Biochemist: What surface does this nanobody cover? The target is a carrier domain-containing protein from Actinomycetes.

Target sequence: MPQHDTRPEPDHQRVEDTVLDLLAEILYVERDTVRSDTEFTAQGLDSILAVEYLAQVHEALGVKVTLEELHDLGTPGALAARVRQAPAGTGAGHGPHREGREGAV

Starting nanobody: EVQLVESGGGLVQPGGSLRLSCAASGGTVSSFLVGWFRQAPGKEREFVAAIRPGYGLTAYADSVKGRFTISADNSKNTAYLQMNSLKPEDTAVYYCAKSVRGRFPDWGQGTLVTVSS

In silico complex, binder last:
């Protein structure tokens, strides 16, 4: 039965591979040097590169993620999980409880 | 090939304002990350601000947050750096540059900003 095909869901491996492929491209490093379980900052992703990286993630996977969210997620694996959970085109938080933390900025 | 040209620099008093322009040709400013950098005499070039116009996400160096605003006007194919509350330490040659896969390989002549009484 094709019930599981009525709503396209990114495969876990495919989303993670895309997140890592884009990271390697932005960092200008070989794909096998980037790790899903290592902090973005430890792999060399600074705030300048993060702006471009997040734009490319949105273009490739349809999810808008803010710089604040990226900081909170910390790793490519966590970002991939966040992408799988979100409808396409959303990256704005729902939380009215972002007191003490400003948005991307 | 995309080319970026800086303009709008000049002499300004402390506390004053200037708007710098980064005009693009050979490509569309909304399709790439534009970064502003500055270099004071005898110092290393440092990051100031960046924008990805198609996405709208911005980043700023701590030293300019709250005083500088980066923006883009797609109809004019230009990014802008609005600089308010200028201080003598903002004196530098300012450059805009296009990111190429996370690097900034090409630099223009820049535009000089002098903040002095």
């Amino acid at each position: 039965m094709p019930q599981h095909d009525t709503r396209p869901e990114p495969d876990h491996q495919r989303v993670e591979d895309t997140v890592l492929d884009l990271l390697a491209e932005i960092l200008y490093v070989e794909r096998d040097t980037v790790r899903s379980d290592t902090e973005f900052t430890a792999q060399g992703l600074d705030s300048i590169l993060a702006v471009e990286y997040l734009a490319q993630v949105h273009e490739a996977l349809g999810v808008k993620v803010t710089l604040e969210e990226l900081h909170d997620l910390g790793t490519p694996g966590a970002l991939a999980a966040r992408v799988r959970q979100a409808p396409a085109g959303t990256g704005a938080g729902h939380g009215p409880h972002r007191e003490g933390r400003e948005g991307a900025v | 090939e995309v080319q970026l040209v800086e303009s709008g620099g000049g002499l300004v008093q402390p506390g004053g304002s200037l708007r710098l322009s980064c005009a693009a040709s050979g490509g569309t400013v909304s399709s790439f990350l534009v970064g502003w950098f500055r270099q004071a005499p005898g110092k290393e070039r440092e990051f100031v601000a960046a924008i990805r116009p198609g996405y709208g996400l911005t980043a700023y160096a701590d030293s300019v947050k709250g005083r500088f605003t980066i923006s883009a006007d797609n109809s004019k194919n230009t990014a802008y750096l609005q600089m308010n509350s200028l201080k003598p330490e903002d004196t530098a040659v300012y450059y805009c540059a296009k990111s190429v896969r996370g690097r900034f390989p090409d630099w223009g002549q820049g535009t000089l900003v002098t903040v002095s009484s």

Structural biologist: A mostly helical patch, with hydrophobic side chains among polar and charged ones. Both the structures and the binding outcomes drawn from them are computed, not measured. Numbering runs sequentially along each chain, without an antibody scheme.

Biochemist: What does L33M/G56D do to the nanobody?

Structural biologist: It is predicted to boost binding greatly, and both edits carry forward. The starting design has no reliable placement, whereas M33 in CDR1 now rests on target I48 and V51. Flexible methionine may fit that hydrophobic spot better, though D56 in CDR2 could contribute despite lacking a stable contact.

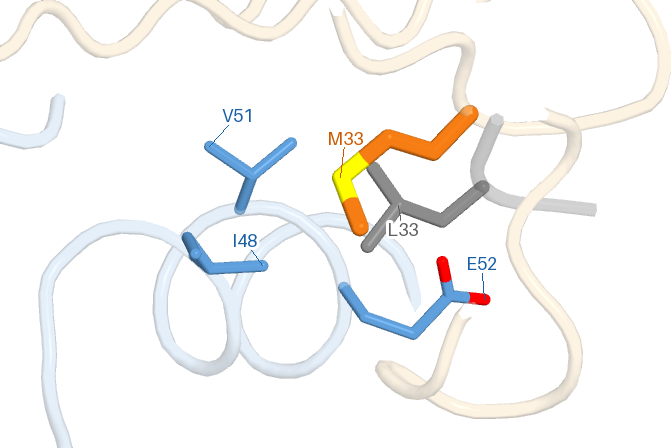
L33M beside target I48, V51 and E52, with the old side chain gray, the new orange and the target blue. Dashes in these pictures mark polar contacts in a single prediction; only those that persist from model to model count as bonds in the text.

Biochemist: And G54A/Y55S in CDR2?

Structural biologist: Predicted binding is essentially unchanged, so neither stays. A54 only grazes target H58 and K64. Serine trades tyrosine's hydrogen bond to target E59 for one to H58, while binder R52 gains a salt bridge to E59, perhaps compensating.

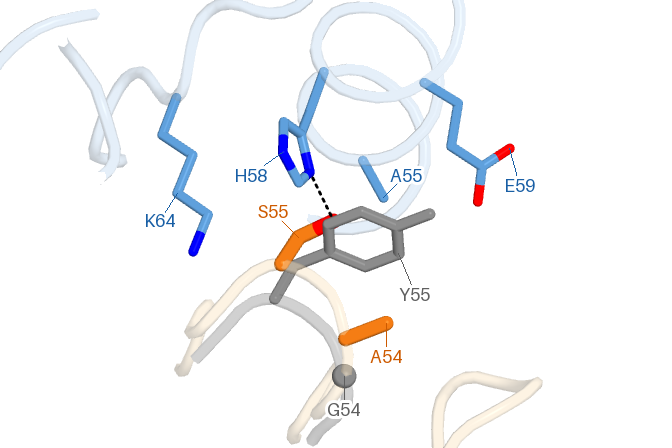
G54A/Y55S near target A55, H58, E59 and K64.

Biochemist: What about L57F/T58L/F104T?

Structural biologist: This mutant is predicted to diminish binding sharply, with no dependable pose. Previously, L57 lies against target L54 and A55, T58 skims V51 and L67, and F104 in CDR3 covers target I48. Crowding in CDR2 or lost aromatic packing could be responsible.

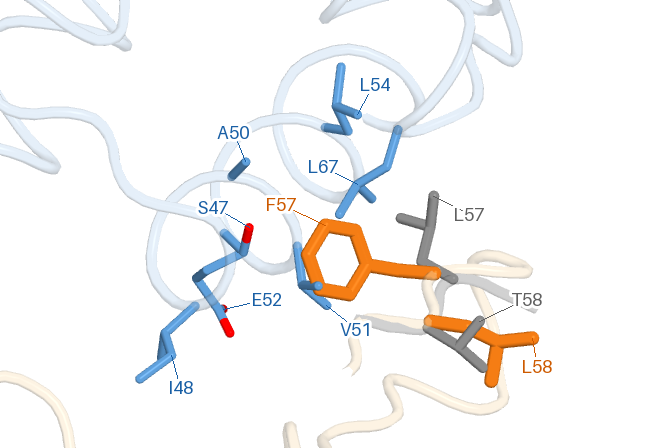
L57F/T58L overlaid on the earlier pose, near target V51, L54 and L67.

Biochemist: How does M33L/R101K/G102F fare?

Structural biologist: It is expected to diminish binding greatly, and the placement becomes uncertain. It reverses the methionine edit, replaces the CDR3 arginine that hydrogen-bonds to target Y28, and puts a ring where glycine brushes target I26, I48, L49 and E52. Any of these might matter.

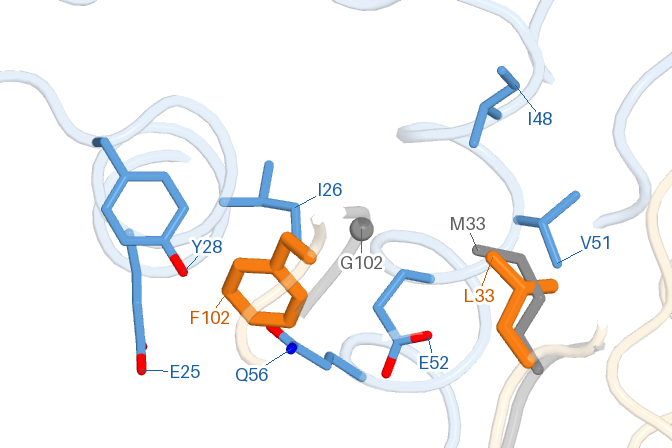
M33L/G102F overlaid on the earlier pose, near target I26, I48, V51 and E52.

Biochemist: And A59V/R103K?

Structural biologist: Together they are predicted to diminish binding. Valine extends alanine's contact with target S47 to V51 and L67, but lysine loses arginine's packing on target Y28. Arginine's flat guanidinium group may suit that ring better.

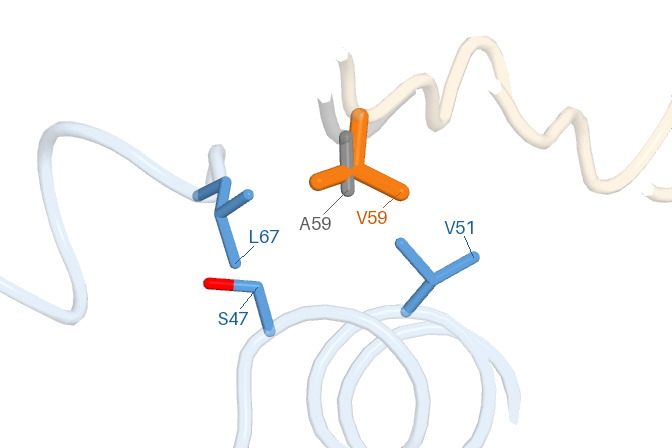
A59V beside target S47, V51 and L67.

Biochemist: What happens with Y55F/G102H?

Structural biologist: Predicted binding diminishes sharply. Phenylalanine keeps the packing but lacks the hydroxyl for bonding to target E59. Histidine presses on target I26, L49 and E52, while binder R103 leaves Y28, so filling the space beside glycine need not pay off.

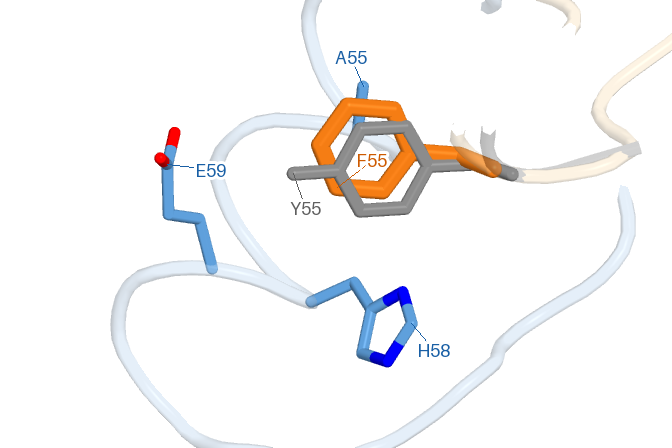
Y55F beside target A55, H58 and E59.

Biochemist: How about L57S/R101I?

Structural biologist: The pair is predicted to diminish binding greatly, leaving no convincing pose. Serine offers little to replace leucine against target L54 and A55, and isoleucine cannot reproduce arginine's hydrogen bond to target Y28.

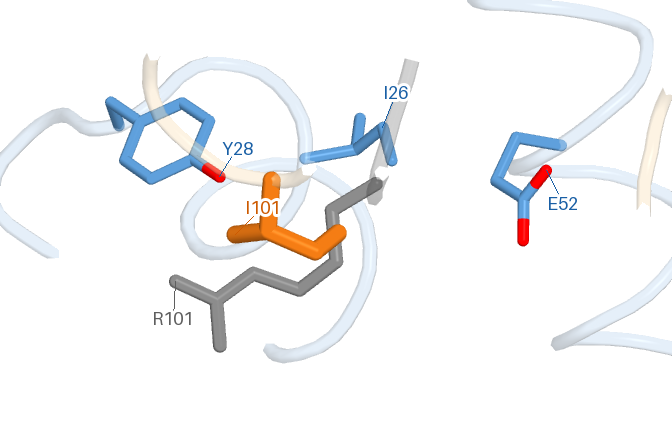
R101I overlaid on the earlier pose, near target I26, Y28 and E52.

Biochemist: And L57A/R103Q?

Structural biologist: Modelled binding again diminishes steeply, without a settled placement. Alanine probably falls short of target L54 and A55, and glutamine may not replace arginine against target Y28.

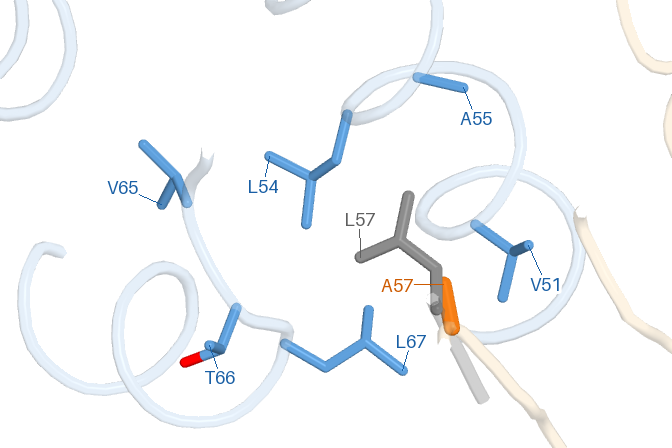
L57A near target V51, L54 and A55.

Biochemist: What does Y55R/L57I do?

Structural biologist: It is predicted to diminish binding severely, and no trustworthy pose emerges. The tyrosine ring on target A55 and H58 is gone, and isoleucine branches differently from leucine. I cannot separate their effects.

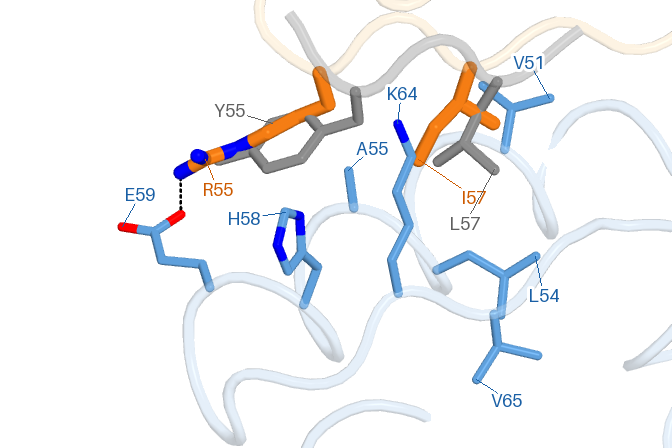
Y55R/L57I near target L54, A55, H58 and E59.

Biochemist: And L57Q/R103P?

Structural biologist: Expect greatly diminished binding, with the pose unresolved. Glutamine brings a polar amide to leucine's hydrophobic site, while proline removes the arginine on target Y28 and may distort CDR3.

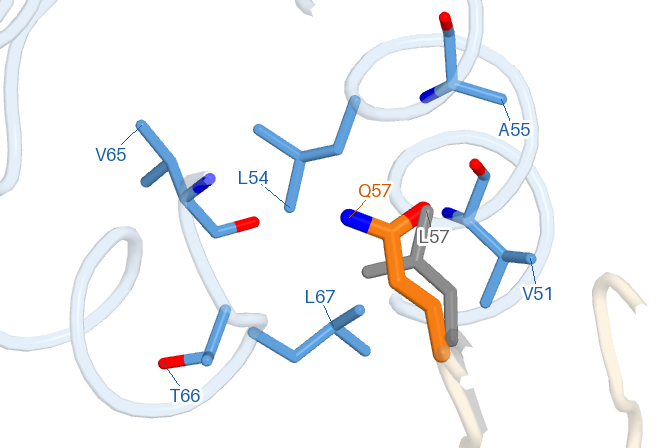
L57Q overlaid on the earlier pose, near target V51, L54 and A55.

Biochemist: What about G102L/R103F?

Structural biologist: These too are predicted to diminish binding greatly, leaving the placement unclear. Position 102 may need glycine's small size or flexibility, and phenylalanine may be a poor substitute for arginine beside target Y28.

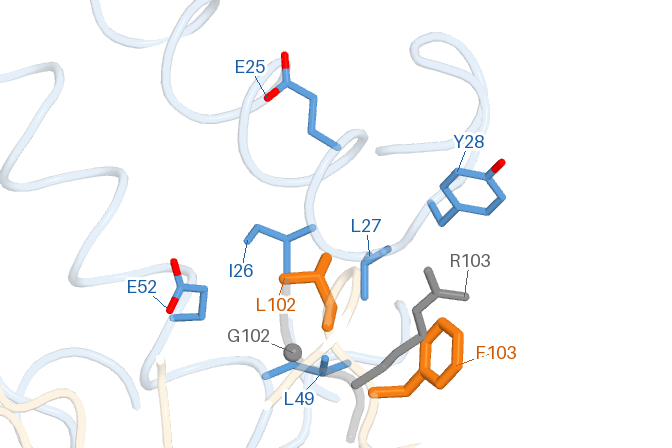
G102L/R103F near target I26, Y28, L49 and E52.

Biochemist: How does S31R/V34T/Y55F compare?

Structural biologist: It diminishes predicted binding. Neither CDR1 position holds a contact before or after. F55 again forfeits the hydrogen bond to target E59, and binder R103 slips off Y28, though indirect CDR1 effects remain possible.

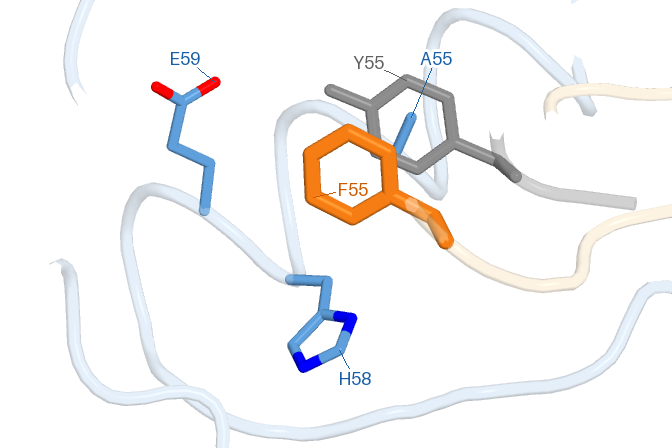
Y55F with target A55, H58 and E59.

Biochemist: And R52K/L57E?

Structural biologist: The prediction is sharply diminished binding. Lysine keeps arginine's contact with target A55, but residue 57 moves from target L54 and A55 to T66 and L67, hydrogen-bonding to the latter's backbone. Its charge probably suits the hydrophobic site poorly.

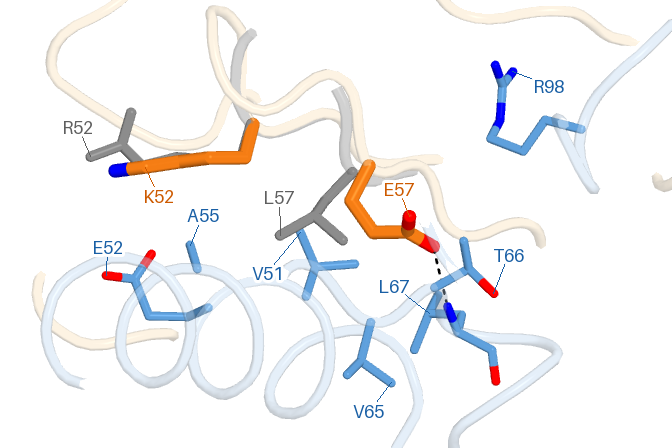
R52K/L57E near target A55, T66 and L67, with the old binder overlaid on the new pose.

Biochemist: What comes of R52G/Y55L?

Structural biologist: That mutant is predicted to diminish binding. Glycine gives up target A55 and merely brushes V51, L55 keeps none of tyrosine's contacts, and binder L57 also loses A55. New contacts from binder P53 and S99 apparently cannot compensate.

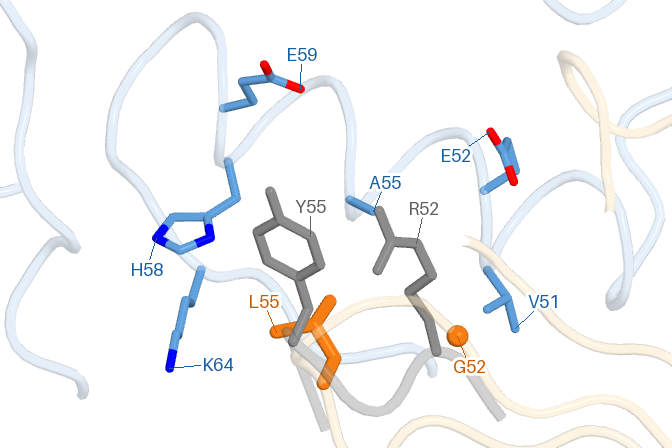
R52G/Y55L near target V51, A55, H58 and E59.

Biochemist: And P53A/Y55S/T58A?

Structural biologist: This combination is predicted to boost binding and becomes the best design so far. S55 nestles against target A55 and H58, hydrogen-bonding to H58 rather than E59, which pairs with binder R52. Residue 53 still lacks a steady contact, and 58 still skims target V51 and L67. Since Y55S also appears in the neutral mutant, context seems to matter, but the contacts don't clearly explain the gain.

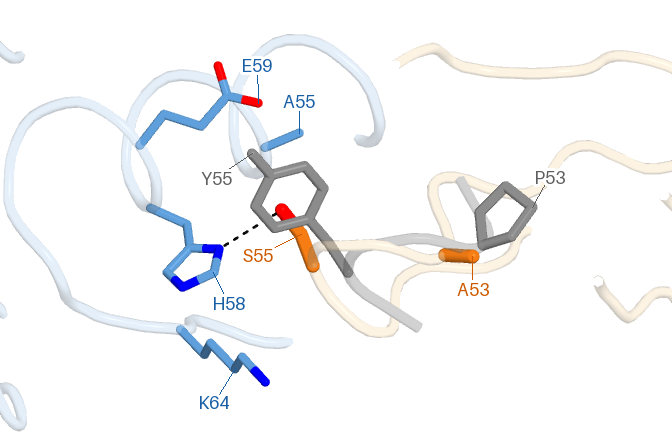
P53A/Y55S near target A55, H58, E59 and K64.

Biochemist: What does L57I/R101Y do on that background?

Structural biologist: It is expected to diminish binding. Isoleucine retains target V51, L54 and A55 and adds L67. Tyrosine settles on target I26, abandoning arginine's contacts with Y28 and the E25 backbone, and binder R103 loses Y28 too. That suggests, without proving, a cost in CDR3.

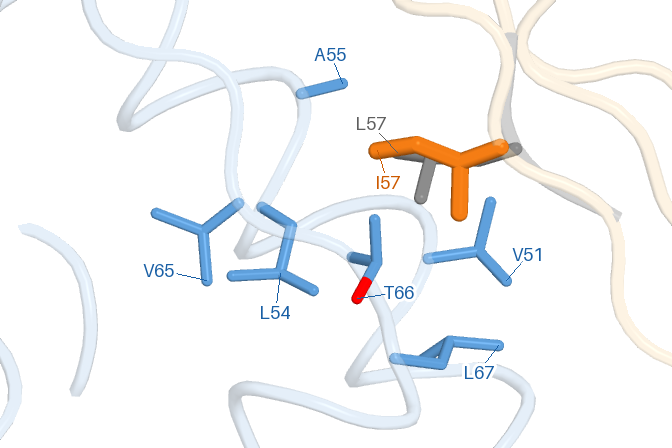
L57I beside target V51, L54, A55 and L67.

Biochemist: And D56E/R103Q?

Structural biologist: They are predicted to diminish binding greatly. D56 by now forms a salt bridge with target K64, which glutamate preserves. Glutamine loses the contact with target Y28, making it the likelier cause.

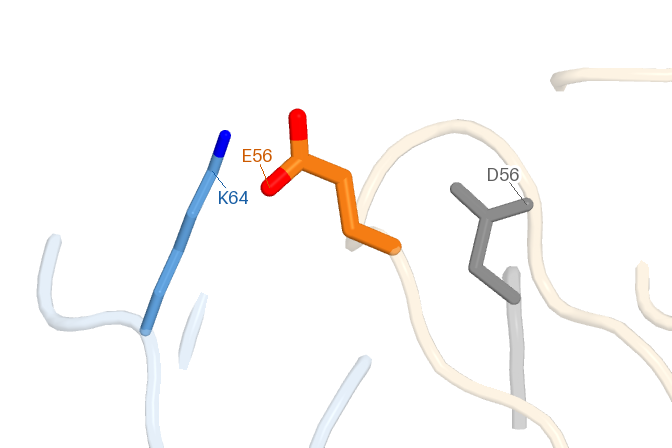
D56E beside target K64.

Biochemist: How about R52F/G54Y?

Structural biologist: The pair is predicted to boost binding, and both edits stay. Phenylalanine keeps the packing on target A55 but sacrifices the salt bridge to E59, while tyrosine lies against target H58, which glycine only grazes. Added aromatic packing may outweigh the lost charge pair.

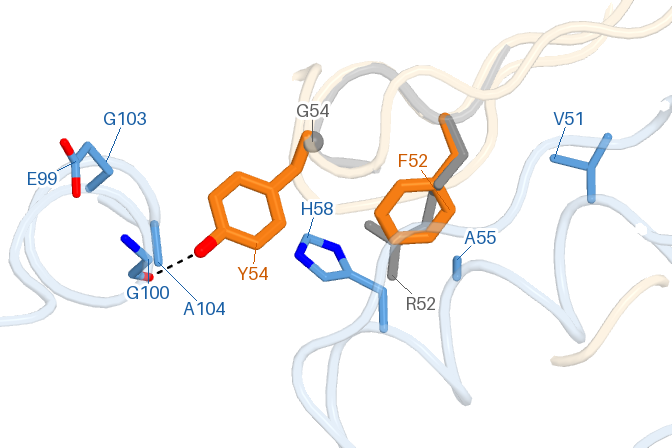
R52F/G54Y near target V51, A55 and H58, with the old binder overlaid on the new pose.

Biochemist: Which design is best overall?

Structural biologist: That one, carrying L33M/R52F/P53A/G54Y/Y55S/G56D/T58A. Its interface is confidently modelled, and its predicted binding far exceeds the starting design's.

Final sequence: EVQLVESGGGLVQPGGSLRLSCAASGGTVSSFMVGWFRQAPGKEREFVAAIFAYSDLAAYADSVKGRFTISADNSKNTAYLQMNSLKPEDTAVYYCAKSVRGRFPDWGQGTLVTVSS

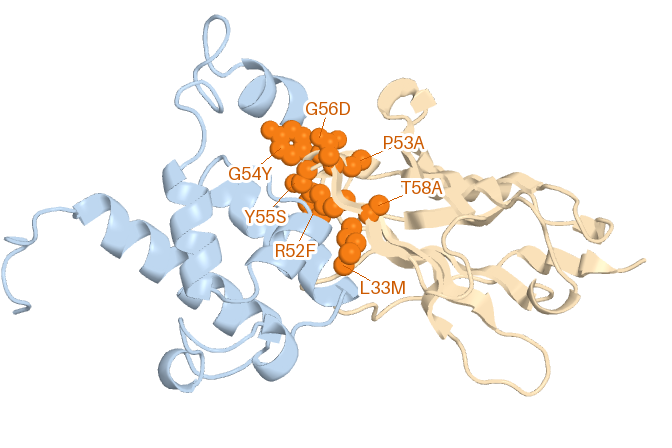
The final complex, with the target pale blue, the binder pale orange and side chains changed from the start as orange spheres.

Biochemist: So what does this target want from a binder?

Structural biologist: The predictions favor hydrophobic cover for its helical patch: binder M33 on target V51, framework F47 and CDR3 F104 on I48, F52 on A55, and L57 across V51, L54 and A55. Around that, they favor aromatic Y54 and small, hydrogen-bonding S55 against target H58, acidic D56 opposite target K64, and S99 bonding to target E52. Binder arginines 101 and 103 both belong against target Y28.

They disfavor replacing binder L57, enlarging G102 or exchanging either arginine, even for lysine. Those edits always come with others, so each warning is an inference from a recurring pattern.